# Side-chain swaps in a minibinder against a MerR family regulator

The target was a MerR family DNA-binding transcriptional regulator from unclassified Elusimicrobiota, or possibly one domain of it.

Target sequence: MGRLYRPVKRTTATPVYTIGAASRLTGIPIWTLRWIERHGLLRPSRTQGRQRLYTDVDLTRLRDVRGLMEQKVNLAGIRVILRLRD

Starting binder sequence: SAEETMSELVLEMWKLSVKIGKLSKADARAIAKKVRKMALKKGYDPKLVEKAVGEGLELMLEGIEEEAAQ

Structure prediction before any mutation:
């Protein structure tokens, strides 16, 4: 049984994207992704080494956060909208 | 409100960082300096300005270090 190289079956909820990959795919700077987490807008999974891993669902939510911030919706409004979409 | 001020200043720092692309530490400090100066000139509460700008700068510097480690 190969313990190191067996991929986990991927779903939209599978944490697969590093913070760098999430940044490239969403257009959100890495520092802004950390800000989003610090302010409770989205909390990614962590590896055993404490690296952030994002899911496909997370990327969709990050794009939503980006759009709302660009429309100047404040943090409270963004939190409400994200909860309604859960 | 404080959350509105914080969001506005973070968005300004975000827009400047996107224009630059890959940030150096010098870029991060220049962005923070520019946004701090603009915000104080517009009459924003200095305590909120330092909180928002300081947090953004901290995160930019940490992100630069994390990116370099990958």
């Amino acid at each position: 049984m190969g313990r190191l190289y067996r991929p986990v079956k991927r779903t939209t909820a599978t944490p697969v994207y590093t913070i760098g990959a999430a940044s490239r795919l969403t257009g959100i700077p890495i520092w802004t992704l950390r800000w989003i987490e610090r302010h409770g807008l989205l909390r990614p999974s962590r590896t055993q080494g404490r690296q952030r891993l994002y899911t496909d669902v997370d990327l969709t939510r990050l794009r939503d956060v980006r759009g709302l911030m660009e429309q100047k919706v404040n943090l409270a409004g963004i939190r409400v909208i994200l909860r309604l979409r859960d | 409100s404080a959350e509105e001020t914080m969001s506005e200043l973070v968005l300004e720092m975000w827009k400047l960082s996107v224009k630059i692309g890959k940030l150096s530490k010098a870029d991060a400090r220049a962005i923070a300096k520019k946004v701090r100066k603009m915000a104080l000139k517009k009459g924003y509460d200095p305590k909120l300005v330092e909180k928002a700008v300081g947090e953004g700068l901290e995160l930019m510097l940490e992100g630069i270090e994390e990116e370099a480690a990958q």

All structures and outcomes described here came from computation, and none was measured by experiment.

## G56I and I64V

Together, G56I and I64V strengthened predicted binding over the starting design. Both positions lay in binder helix 3. G56 had only grazed target W31, whereas isoleucine packed against it, plausibly giving the indole ring a nonpolar neighbour that glycine could not supply. Position 64 made no lasting target contact before or after, although its contribution could not be excluded.

Elsewhere, binder M6, S7 and L11 gained packing against target H39, N74 and K72, respectively. Binder E55 stopped packing against target W35 and H39, and binder E58 lost its salt bridge to target R38. This candidate became the template, the design on which further swaps were made.

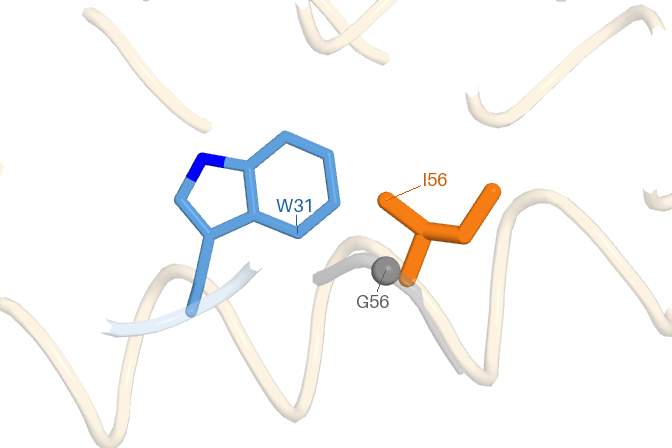
G56I beside target W31, with the old side chain in gray, the new one in orange and the target in blue. Only one of the repeated predictions is pictured each time, with dashes for its possible hydrogen bonds; the text counts only contacts that most of the models share.

## M60W and E66Y

With M60W and E66Y in binder helix 3, predicted affinity fell below the template's. Tryptophan at position 60 rested against target W31, as methionine had. Tyrosine at 66 exchanged a salt bridge to target R34 for packing against target I19 and I30. Binder E58 regained its bridge to target R38, while binder V18 left target P29. The lost charge pair or the added bulk may have been responsible. Neither swap was kept.

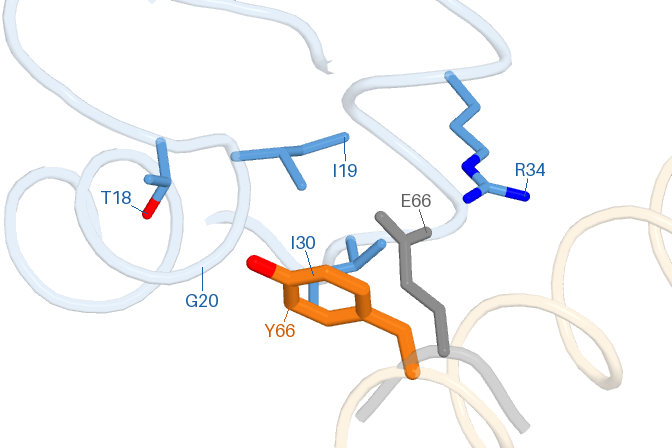
E66Y among target T18, I19, G20, I30 and R34.

## W14I and K15W

The modelled interaction of the W14I and K15W candidate was far weaker than the template's. In binder helix 1, W14 had reached across target P29, W31, T32, R66 and M69, while K15 sat near the like charge of target K72. The candidate could not be placed reliably on the target, so its new contacts were unknown. Losing a broad aromatic surface may have outweighed any relief of repulsion. The template was retained.

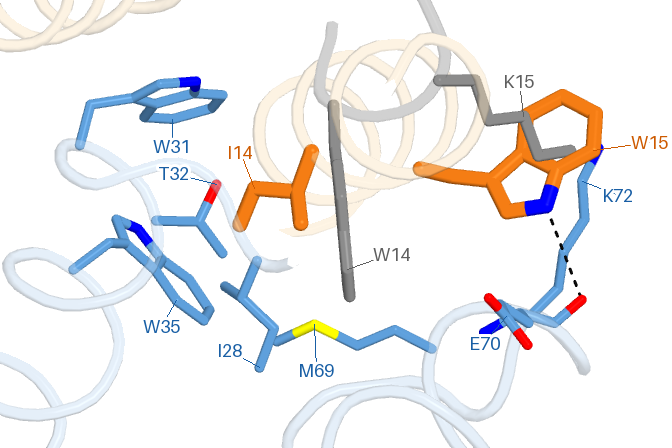
W14I and K15W with target W31, T32, M69, E70 and K72.

## L11V and W14V

Swapped into the template, L11V and W14V greatly impaired predicted binding. Both shortened side chains in helix 1. Binder V11 kept target M69 but lost K72, and binder V14 kept target P29, W31 and T32 but lost R66 and M69. Target H39 also lost its packing with binder M6 and its hydrogen bond with binder E55. Two valines were probably too small to cover this surface, and the pair was discarded.

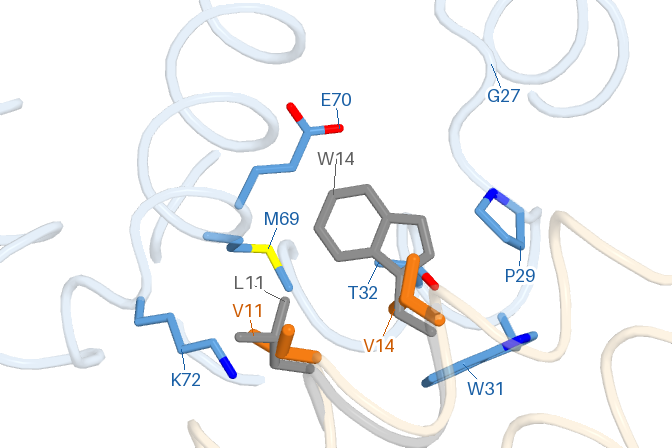
W14V and L11V near target P29, W31, T32, M69 and K72.

## E8F and L48D

E8F with L48D was predicted to be an essentially neutral change. Neither binder position 8 in helix 1 nor position 48 in helix 3 engaged the target steadily, before or after, which may explain why such different chemistry mattered so little. The template stayed as it was.

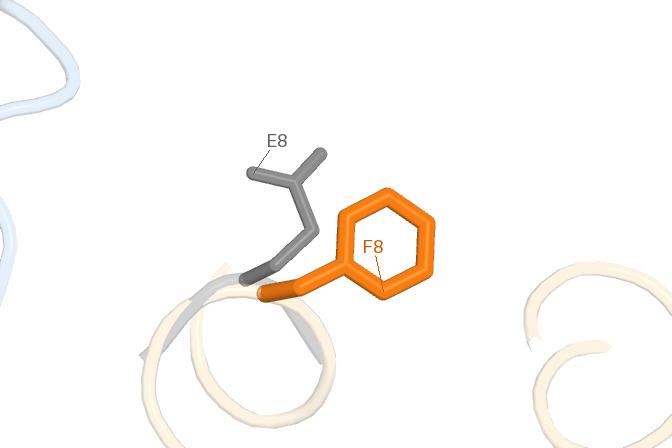
E8F on the binder, with no target residue near enough to be drawn.

## L11E and E55Q

What L11E and E55Q did to predicted binding was weaken it severely. Binder L11 had lain against target M69 and K72, while binder E55 had formed a salt bridge with target R38 and a hydrogen bond with H39. No dependable bound arrangement emerged. One swap put a charge into a packing position and the other removed the charge from an ion pair, so either could have been costly. Both were dropped.

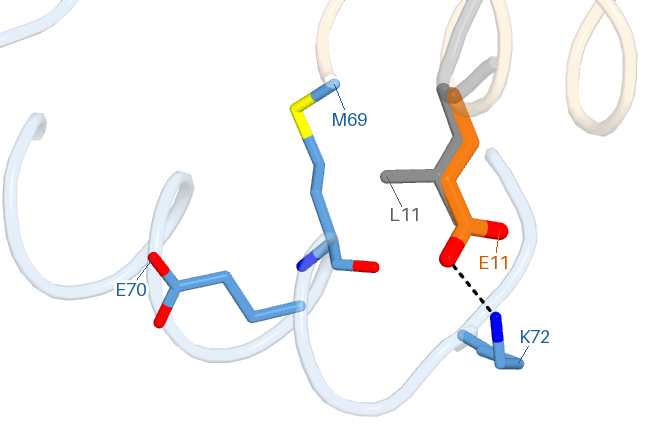
L11E beside target M69, E70 and K72.

## M13W

With M13W alone in binder helix 1, computed affinity dropped far below the template's. Methionine had only brushed target W31, and tryptophan packed against it. Binder E58 and E66 gained salt bridges to target R38 and R52, respectively, but binder M6 lost target H39. These contacts did not readily explain so large a loss, though the bulky ring may have shifted the helix. M13 was retained.

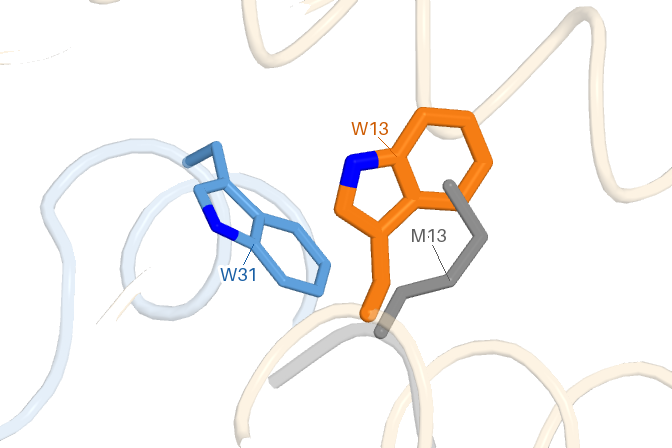
M13W next to target W31.

## W14F

The interaction made by the W14F candidate was predicted to gain strength over the template. Phenylalanine preserved the packing of helix 1 against target P29, W31, T32 and M69, and met E70 in place of R66. Binder E12 also gained a salt bridge to target K72, and binder Q70 settled against target G20.

Because this swap stood alone, the gain belonged to it. A smaller ring apparently fitted the patch better while keeping a reach that valine had lacked. The candidate became the template.

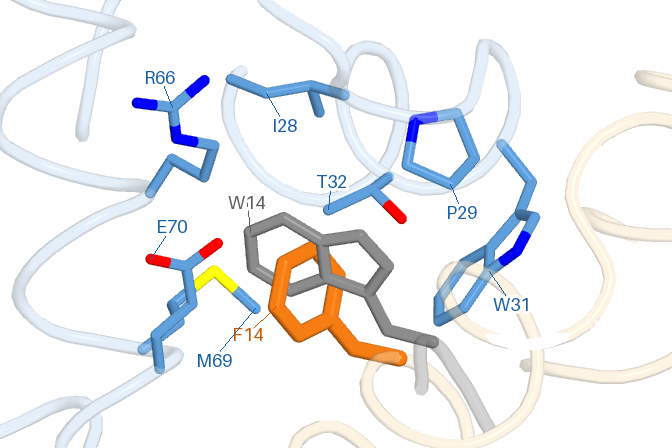
W14F among target P29, W31, T32, R66, M69 and E70.

## S7Q and L59H

Introduced into the template, S7Q and L59H sharply impaired modelled binding. In helix 1, binder S7 had hydrogen-bonded to the backbone of target L75, whereas glutamine merely rested against that residue. In helix 3, binder L59 had spanned target R34, W35 and R38, whereas histidine engaged only R38, through packing and a hydrogen bond. The new polar contact apparently could not repay these losses, and neither swap was carried forward.

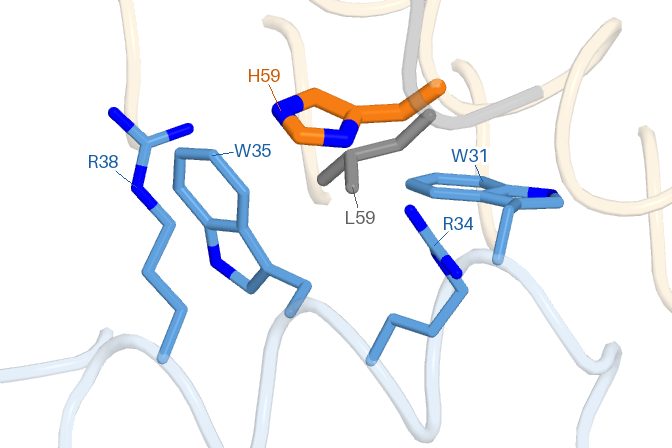
L59H with target W31, R34, W35 and R38.

## L11I and E55N

The prediction marked the L11I and E55N candidate as probably a better binder. Isoleucine in helix 1 kept leucine's contact with target K72 but lost M69. In helix 3, binder E55 by now had no stable target contact, and asparagine made none either. Binder E12 lost its salt bridge to target K72. The contacts therefore did not explain the gain, and neither swap could be credited alone. Both entered the template.

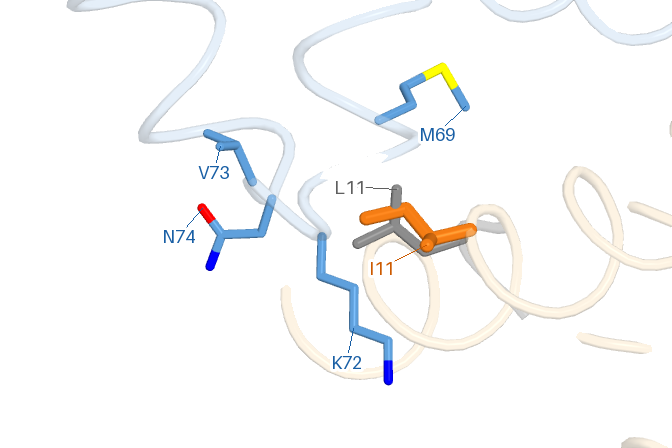
L11I near target M69, K72, V73 and N74.

## K15R and M60S

The predicted effect of K15R and M60S was to weaken binding greatly. Arginine preserved the positive charge that helix 1 held near target K72, while serine removed the nonpolar side chain that helix 3 had laid against target W31. The candidate's position on the target was uncertain, so poorer cover for W31 was only a possible explanation. The template was unchanged.

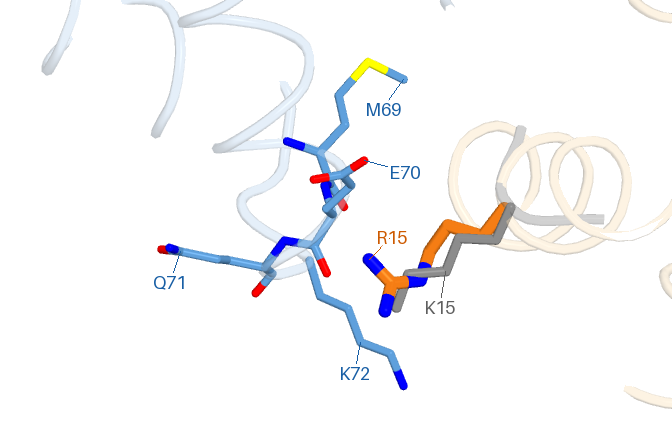
K15R, laid onto the earlier design's pose, near target M69, E70, Q71 and K72.

## V10Y and E62F

With V10Y and E62F on the binder, expected affinity fell far below the template's. V10 in helix 1 had nestled against target W31 and W35. E62 in helix 3 had both packed and formed a salt bridge with target R34. Modelling gave no trustworthy complex. Tyrosine may have crowded the two tryptophans, and phenylalanine could not replace the charge pair. Both swaps were set aside.

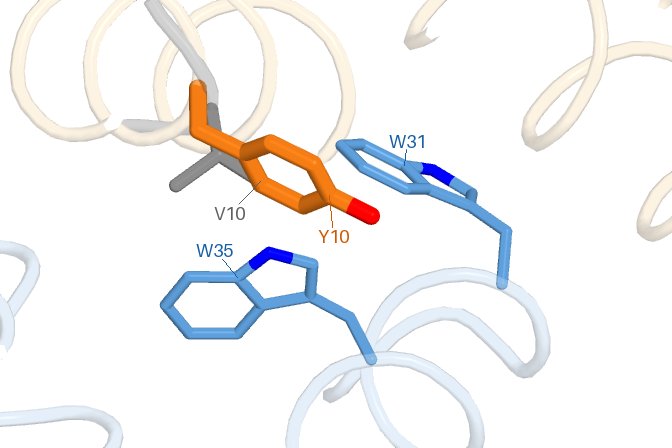
V10Y beside target W31 and W35.

## F14Y and Q70F

The computed interaction of the F14Y and Q70F candidate lost strength against the template. Binder Y14 kept all of phenylalanine's packing partners and added a hydrogen bond to target E70. At the binder's terminal loop, F70 lost glutamine's contact with target G20, and binder L59 also slipped off target R34. A hydroxyl must shed water to bond across an interface, so the new bond may have earned little, but either swap could have caused the decline. Neither was kept.

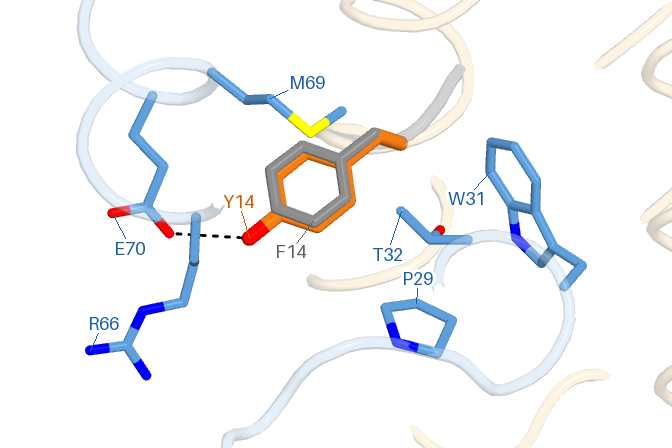
F14Y among target P29, W31, T32, M69 and E70.

## G63V

Swapped into helix 3 of the template, G63V strongly impaired predicted binding. Glycine had skimmed target I30, W31 and R34, and valine pressed against all of them. Binder S7, I11 and E12 gained contacts with target N74, M69 and K72, respectively. However, binder M6 lost target W35 and H39, and binder E66 lost target I30. Glycine probably allowed a close approach that a branched side chain obstructed, so G63 stayed.

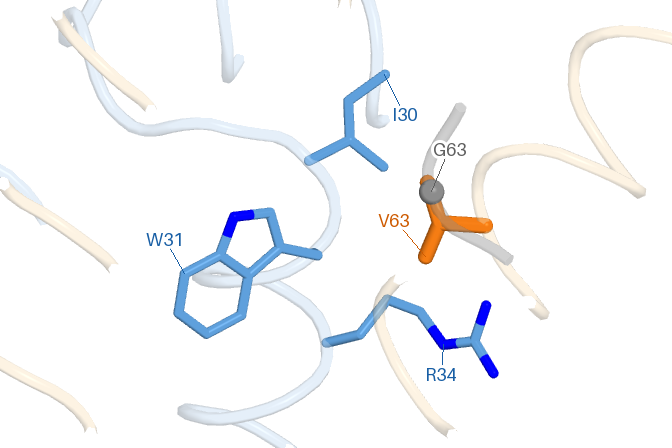
G63V facing target I30, W31 and R34.

## L59P and E67R

L59P with E67R was predicted to make a much poorer binder. In helix 3, L59 had covered target R34, W35 and R38, and E67 had touched target I30. No reliable binding geometry was found. Proline lacks the backbone NH needed for helical hydrogen bonding and may have distorted the helix, although the charge reversal at 67 could also have contributed. The pair was rejected.

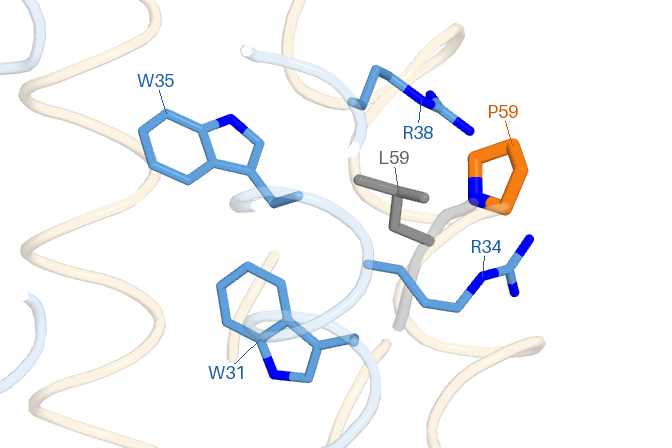
L59P, laid onto the earlier design's pose, with target W31, R34, W35 and R38.

## I11F

What I11F did to modelled binding was weaken it greatly. Isoleucine in helix 1 had contacted target K72, and phenylalanine reached M69 and E70 as well. Binder S7 and S17 gained packing with target N74 and P29, respectively. Yet binder F14 lost target E70, and binder M6 lost target W35 and H39. The larger ring seemed to win its contacts at its neighbours' expense. I11 was retained.

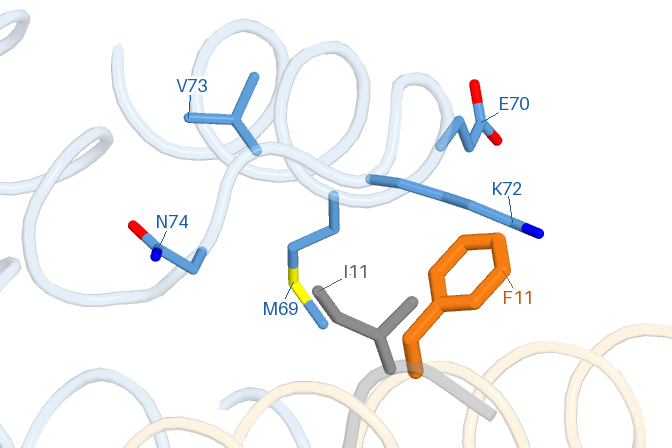
I11F near target M69, E70, K72, V73 and N74.

## S7A and K15R

With S7A and K15R in binder helix 1, predicted affinity was far lower than the template's. Alanine touched target L75 but lacked the hydroxyl to bond with its backbone. Arginine hydrogen-bonded to the backbone of target E70 and packed against target K72, still a like charge. Binder I11 moved from target K72 to M69, binder E12 bridged to target K72, and binder M6 lost target W35 and H39. Losing serine's bond may have unseated the helix, but neither swap was tested alone. Both were dropped.

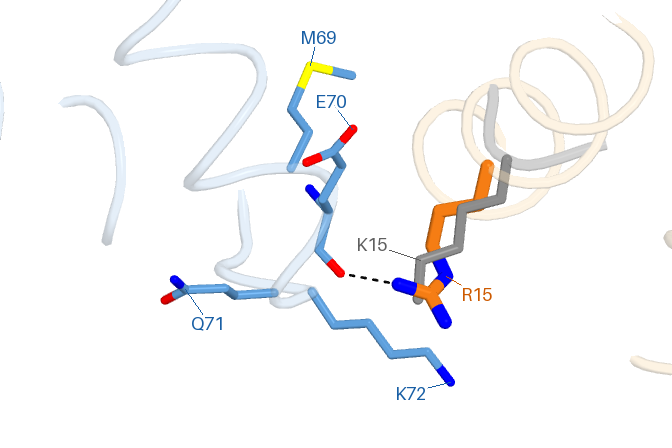
K15R beside target M69, E70, Q71 and K72.

## L11I, W14F, E55N, G56I and I64V together

The best design carried these five swaps. It was predicted to bind far better than the starting design, and its interface was modelled with confidence.

Final binder sequence: SAEETMSELVIEMFKLSVKIGKLSKADARAIAKKVRKMALKKGYDPKLVEKAVGNILELMLEGVEEEAAQ

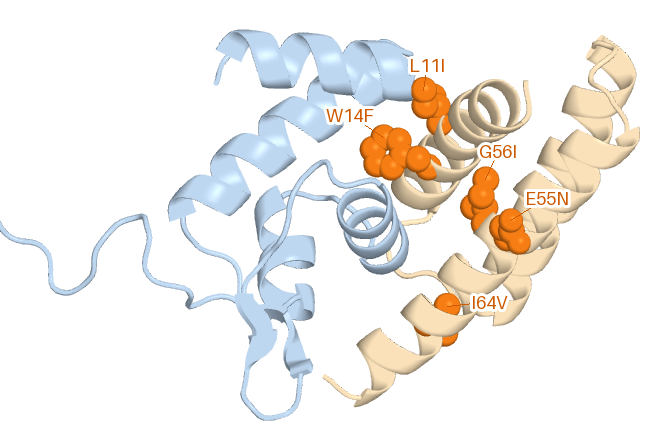
The final complex, with the target in pale blue, the binder in pale orange and the side chains changed from the start as orange spheres.

The predictions favored a binder that surrounded target W31 with nonpolar side chains from helices 1 and 3: V10, M13, F14, I56 and M60, with S17 adding a hydrogen bond. Phenylalanine at 14 was the only improvement shown in isolation. Medium-sized aliphatic residues appeared to suit binder position 11, against target K72, and position 59, across target R34, W35 and R38. Glycine was favored over valine at binder position 63.

Around this core, the favored design kept binder S7 bonded to the backbone of target L75, and acidic binder residues facing target arginines: E3 with R79, E62 with R34, and E66 with R34 and R52. It also kept binder M6 against target W35 and H39, and loss of that H39 contact accompanied several large declines.

The predictions argued most directly against added bulk at binder positions 11, 13 and 63, where extra local packing came with losses elsewhere. Paired swaps suggested, less certainly, avoiding small aliphatic residues at 14, a charge at 11, histidine or proline at 59, and replacement of S7, V10, M60 or the glutamates facing target R34.